# Minibinder trials against the head-tail joining protein

Target, the head-tail joining protein: MKKAKFFRFTASYVSDGKRVKEDYLVEASCYTEAEANATREMEGREGLAISNIRPVSYHDIAGSDGDIYYEVRADFVTLDERNGAERRAAARVLMLASSVADAVSAHEEYMRGTLSDYELLAVKKTKFIDVFVY

Starting binder: MSLSELVIALAIGLESALSDEEFDKVDDFLFNLVDDFMAQGAPPGKEYTDEEMIAFMKPETRQMFIEVLEMYRAKKAQ

Predicted complex (target, then binder):
Amino acid sequence: MKKAKFFRFTASYVSDGKRVKEDYLVEASCYTEAEANATREMEGREGLAISNIRPVSYHDIAGSDGDIYYEVRADFVTLDERNGAERRAAARVLMLASSVADAVSAHEEYMRGTLSDYELLAVKKTKFIDVFVY
Amino acid sequence: MSLSELVIALAIGLESALSDEEFDKVDDFLFNLVDDFMAQGAPPGKEYTDEEMIAFMKPETRQMFIEVLEMYRAKKAQ
């Protein structure tokens, strides 16, 4: 399975006579593609300006029904059998959910489908309005 | 209760109690707090005293903490 790359961006445009700024995530392999994908997804909005395009590193995007994207930070914990040492790798999963509590529950279900132990570190309610995956 | 458990419990409890704008400020602070600990090699899965938590806060996070406290005092005064 191909691992997707993501870029965040800000869309500024006029809605009901007021300028609004919204943050989004878009799948793209490079900056040029991210700009093109962002422009296409926002096409038709009055006074559209796309800015703040930069790559972001998410381990995965997952989630149940909900309308808010939460960034769940966790350490994946494995045991190195050669020396018995714990190996920890921080990962961020973007979780679609309805609340912080729902995001934690969804992350637990997500991890149940893996063989990795984990420790939750933090959950952040993101400002992402939408996430475009192709 | 570890730092990470406290941070997550606070986020769960405060999301329904605060407006979206108020919660965004608290959530940003809590997330930065965990980042400060991790950047200094202090595991979030460990229990810390109040004094230790304050000592690990970097200046930006301390400023966020002050702003959260000011918001709380303003809300209490209403």

All structures and binding outcomes here were computed, not measured.

## Helix side chains and the target's basic residues

Trial 1 made two changes, D20E and M38E. Binder D20 had formed a salt bridge with target K125, and M38 had rested against target L121. The variant was expected to be a stronger binder and became the incumbent. E20 kept the bridge, while E38 gained one to target R73. Binder D24 also paired with target K125, I8 reached target V123, and S4 moved its hydrogen bond from the backbone of target L120 to that of L121. Additional charge pairing probably suited this basic surface.

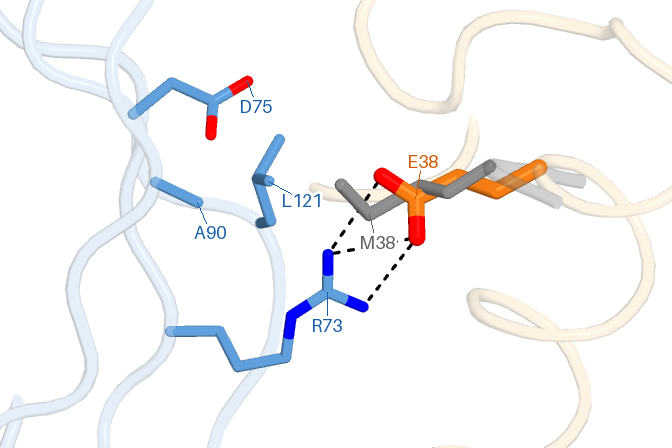
M38E, with the old side chain gray, the new one orange, and target R73, D75, A90 and L121 blue. Dashes in these pictures mark polar contacts in a single prediction; the text follows the consensus of the predictions, so the two can differ.

Trial 2 combined I8T and D27E. Binder I8 had touched target L120, A122 and V123, and D27 had hydrogen-bonded to the backbone of target K125. A far weaker binder was predicted. It docked differently, with T8 at target N52 and I53, and E27 at target Y31. Threonine may have covered the nonpolar patch poorly, and glutamate may have been too long for the backbone contact.

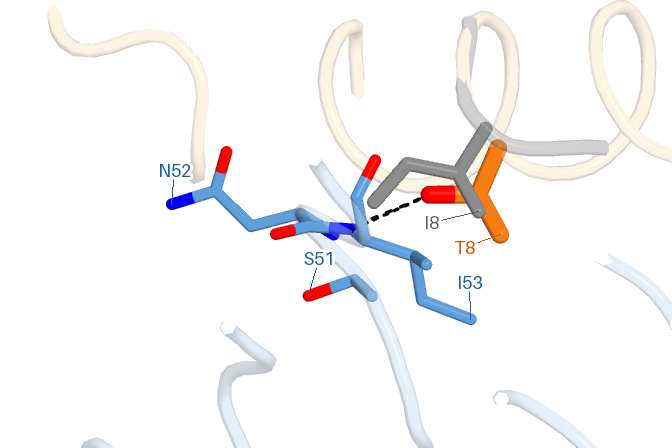
I8T near target S51, N52 and I53, with the old binder laid onto the new pose.

Trial 3 introduced I12E and D35E. Binder I12 had lain against target V100 and A101, while D35 had paired with target R73. This design, expected to bind more strongly, took over as incumbent. E12 kept both nonpolar contacts, and E35 bridged to target R92. The longer acid plausibly let binder positions 35 and 38 each engage a separate arginine, though neither change was tested alone.

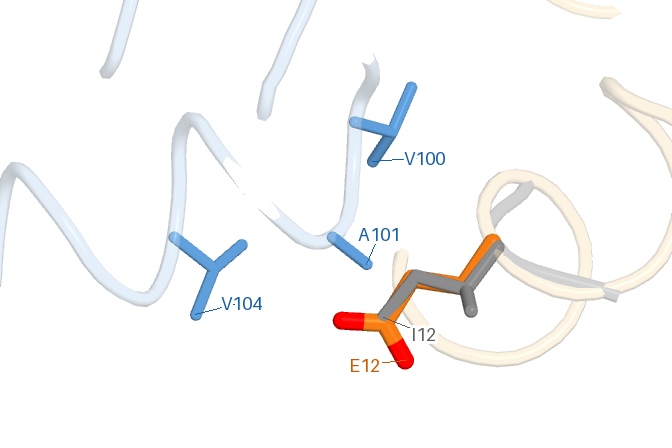
I12E beside target V100, A101 and V104.

## Helix 2 and the following loop

Trial 4 brought together D24P, F31L and E38T. Binder D24 had bridged to target K125 and K127, F31 had covered target R73, A122, V123 and K124, and E38 had paired with that same arginine. The result was expected to be a weaker binder. In an altered pose, P24 had no lasting contact, L31 touched target V100 and V123, and T38 hydrogen-bonded to the backbone of target L121. Lost salt bridges, a smaller central side chain and proline within a helix could all have contributed.

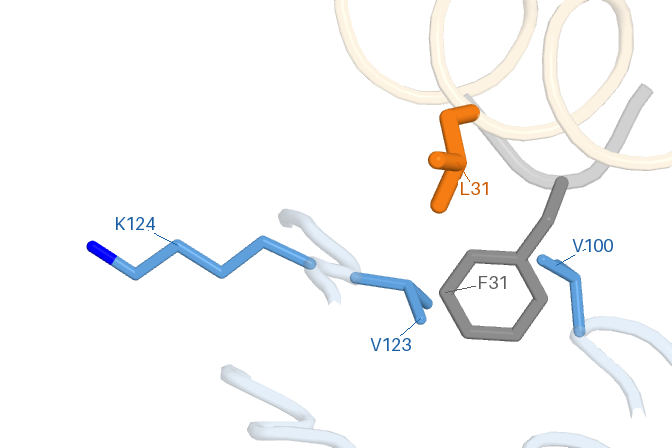
F31L near target V100, V123 and K124, with the old binder laid onto the new pose.

Trial 5 paired F31N with E35R, replacing the binder's ring over target A122 and its neighbours, and the acid bridged to target R92. Predicted binding was much weaker, and no reliable pose emerged. Asparagine likely gave up nonpolar packing, while arginine would have faced another positive charge.

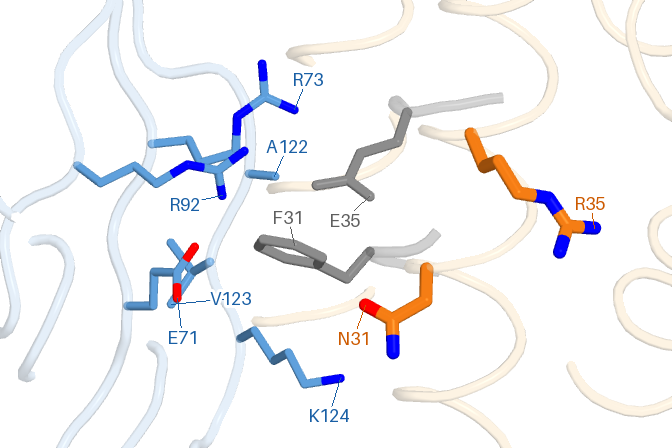
F31N and E35R overlaid on the earlier pose, with target E71, R73, R92, A122, V123 and K124.

Trial 6 tested E20Y and P44M. Binder E20 had paired with target K125, and P44, in the loop, had only grazed target L121. The variant was expected to bind far more weakly. It was repositioned, with Y20 among target R73, A74, A90, A91, R92 and L121, and M44 against target Y31. Losing a salt bridge while exposing large hydrophobic groups may have encouraged this alternative placement.

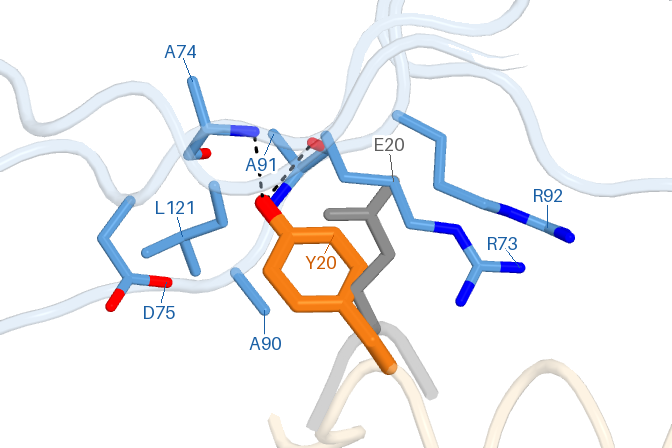
E20Y near target R73, A74, D75, A90, A91, R92 and L121, with the old binder laid onto the new pose.

## The face of helix 1

Trial 7 made the changes S4L and E15F. Binder S4 had hydrogen-bonded to the backbone of target L121. E15 had touched target S99 and hydrogen-bonded to target Y70 and the V100 backbone. A much weaker binder was expected, and its placement was uncertain. Neither new side chain could make those hydrogen bonds, which may explain the loss.

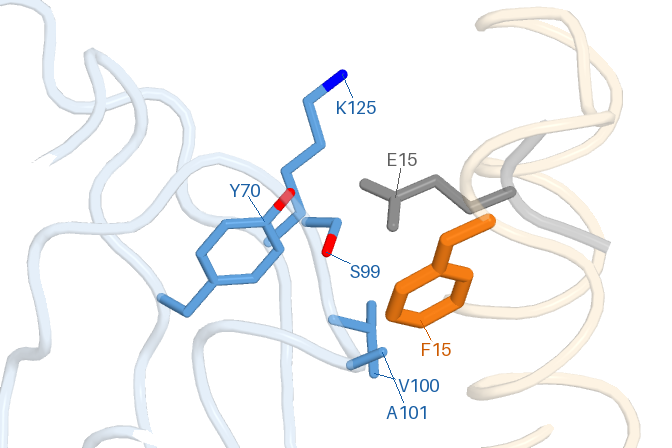
E15F overlaid on the earlier pose, with target Y70, S99, V100, A101 and K125.

In trial 8, S4Y and E12F replaced the binder's serine at target L121 and its glutamate against target V100 and A101. Modelled binding fell far below the incumbent's, with no dependable pose. The rings were perhaps too bulky for positions where the helix approached the target closely.

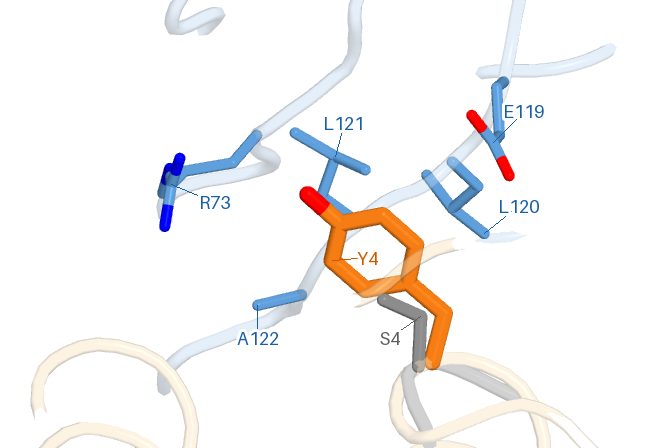
S4Y overlaid on the earlier pose, with target R73, E119, L120, L121 and A122.

Trial 9 combined E12I, at the contact with target V100 and A101, and F31H, at the contact centred on target A122. This was expected to be a far weaker binder. It moved to another surface, with I12 against target K2, K3, A4 and S57, and H31 hydrogen-bonded to target N52 and R54. Isoleucine had fitted the original site in the starting design, so the more polar ring was the likelier cause, though it was not isolated.

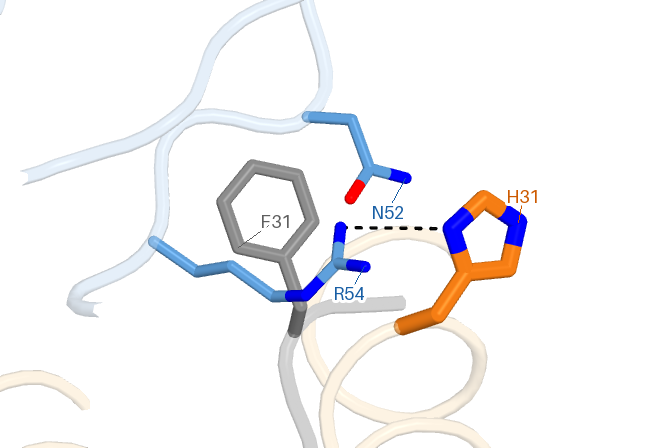
F31H near target N52 and R54, with the old binder laid onto the new pose.

Trial 10 introduced E12M and E35Q, removing the binder's acids beside target V100 and R92, respectively. The prediction was for much weaker binding, and the binder could not be placed with confidence. Glutamine could not preserve the salt bridge, and losing two negative charges may have reduced attraction to the basic site.

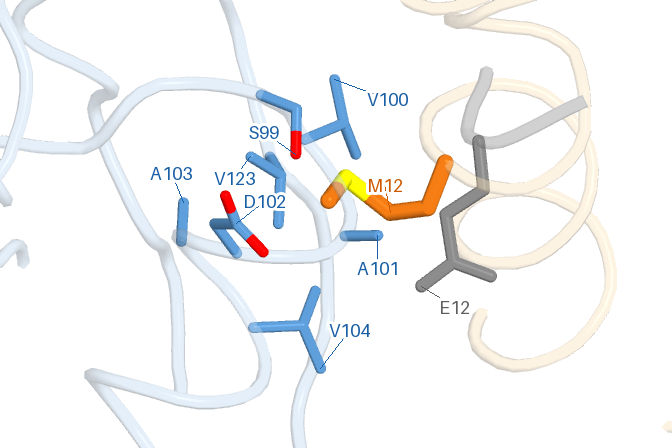
E12M overlaid on the earlier pose, with target S99, V100, A101, D102, A103, V104 and V123.

## Contacts along the target's strand and around V100

Trial 11 tested D27L and D28I. Binder D27 had touched target K124 and hydrogen-bonded to the K125 backbone, while D28 had formed a salt bridge with target K124. The pair was expected to make a far weaker binder. No trustworthy pose was found, plausibly because hydrocarbon side chains could replace neither polar interaction.

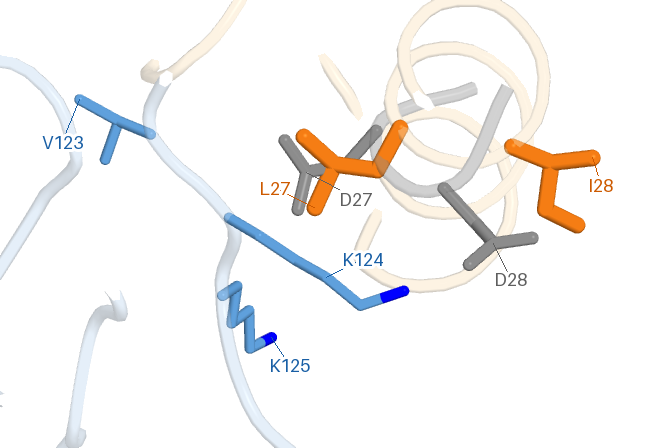
D27L and D28I overlaid on the earlier pose, with target V123, K124 and K125.

Trial 12 joined I8L to D27Y. Binder I8 had nestled against target L120, A122 and V123, and D27 had held the backbone of target K125. Expected binding weakened sharply, and the pose was unresolved. Tyrosine was probably too large for that short contact, and leucine's different branching may also have mattered.

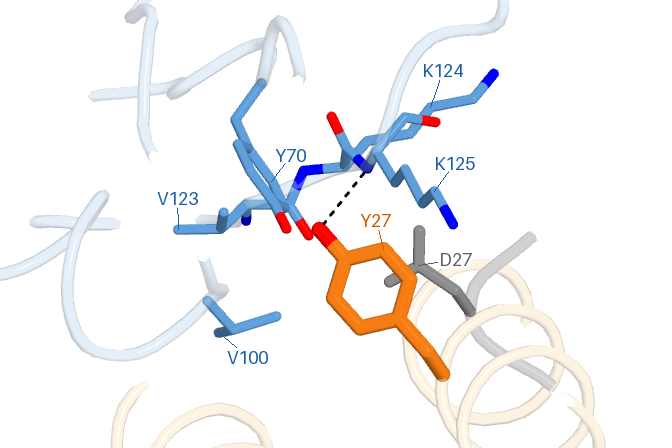
D27Y with target Y70, V100, V123, K124 and K125.

Trial 13 made the changes E15I and E35Q. Binder E15 had hydrogen-bonded to target Y70 and the V100 backbone, and E35 had paired with target R92. A much weaker binder was predicted, without a convincing pose. Removing both the hydrogen bonds and the salt bridge was a likely cause. As in trial 10, the share due to E35Q could not be separated.

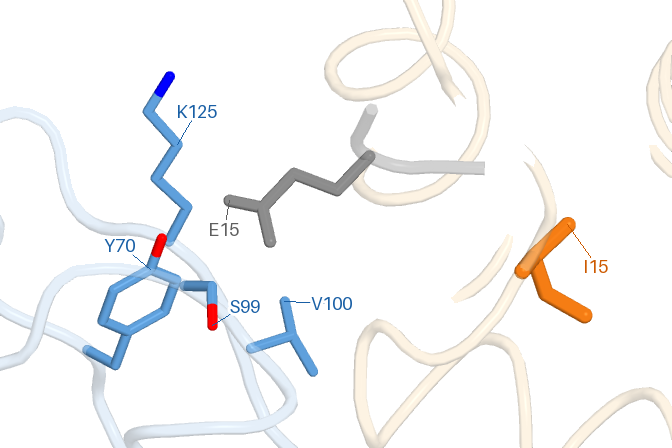
E15I overlaid on the earlier pose, with target Y70, S99, V100 and K125.

Trial 14 combined D27N, E35D and M64Q. Binder D27 had held the backbone of target K125, E35 had bridged to target R92, and M64, in helix 4, had made no consistent target contact. The variant was expected to be a weaker binder. N27 added a hydrogen bond to the backbone of target V123, D35 paired with target R73 and R92, and Q64 gained no contact. However, binder S4 lost its hydrogen bond, and E38 approached the like charge of target D75. These costs, or an effect of M64Q on the fold, may have outweighed the gains.

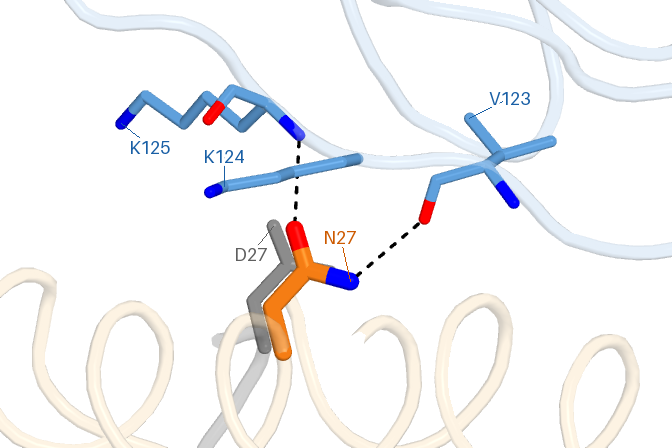
D27N beside target V123, K124 and K125.

Trial 15 introduced E12G and E38Y. Binder E12 had leaned on target V100 and A101, and E38 had paired with target R73. Binding was predicted to be far weaker. G12 only brushed target V100, and Y38 lay against target L121 without a salt bridge. Binder F23, F31 and V34 lost contact with target V100, V123 and A122, respectively. Glycine may have loosened the helix, compounding the lost charge pair.

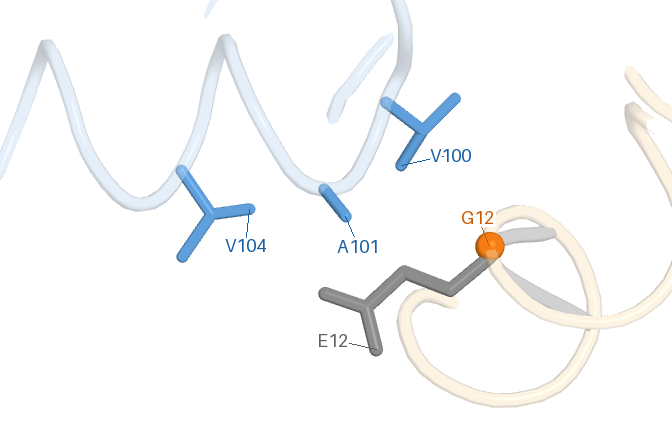
E12G beside target V100, A101 and V104.

Trial 16 tested D27N, G45V and T61H. Binder D27 had contacted target K124 and the K125 backbone, G45 in the loop had scarcely reached target E119, and T61 in helix 4 had lacked a stable target contact. Expected to be a stronger binder, this variant became the incumbent. N27 hydrogen-bonded to the backbones of target V123 and K125, V45 rested against target E119, and F31 gained contact with target E71. H61 stayed out of the interface. An amide both donates and accepts hydrogen bonds, which probably suited the exposed strand. Yet D27N also appeared in trial 14, so the accompanying changes evidently mattered.

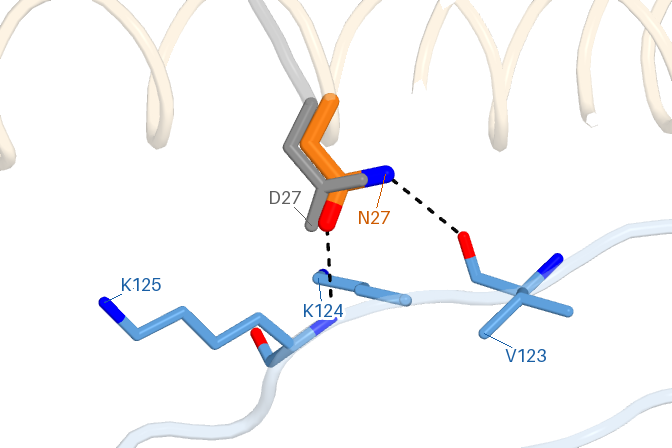
D27N with target V123, K124 and K125.

## The whole interface

The best design came from trial 16 and was expected to be a far stronger binder than the start. It carried I12E, D20E, D27N, D35E, M38E, G45V and T61H.

Final binder: MSLSELVIALAEGLESALSEEEFDKVNDFLFNLVEDFEAQGAPPVKEYTDEEMIAFMKPEHRQMFIEVLEMYRAKKAQ

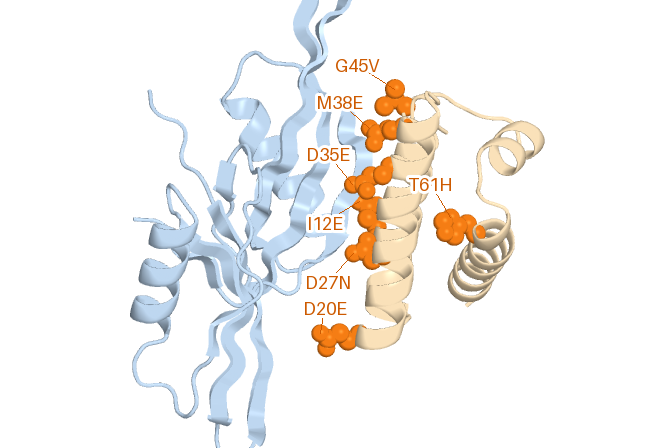
The final complex, with the target pale blue, the binder pale orange, and side chains that differ from the start as orange spheres.

Because changes always came in groups, preferences at single positions remained inferences. The predictions favored a nonpolar centre, with binder I8, F31 and V34 over the target strand around A122, and binder A11 and F23 against target V100. Binder position 12 accommodated glutamate or isoleucine, and valine at 45 added a loop contact.

Around that centre, they favored acids at binder positions 20, 28, 35 and 38, facing target K125, K124, R92 and R73, respectively. They also favored side chains that hydrogen-bond to the target backbone: serine at 4, glutamate at 15, and asparagine or aspartate at 27.

The predictions disfavored designs that replaced binder I8 or F31, neutralized or reversed the paired acids, put larger or hydrophobic groups at the backbone contacts, or placed glycine at 12 or proline at 24 within the contacting helices.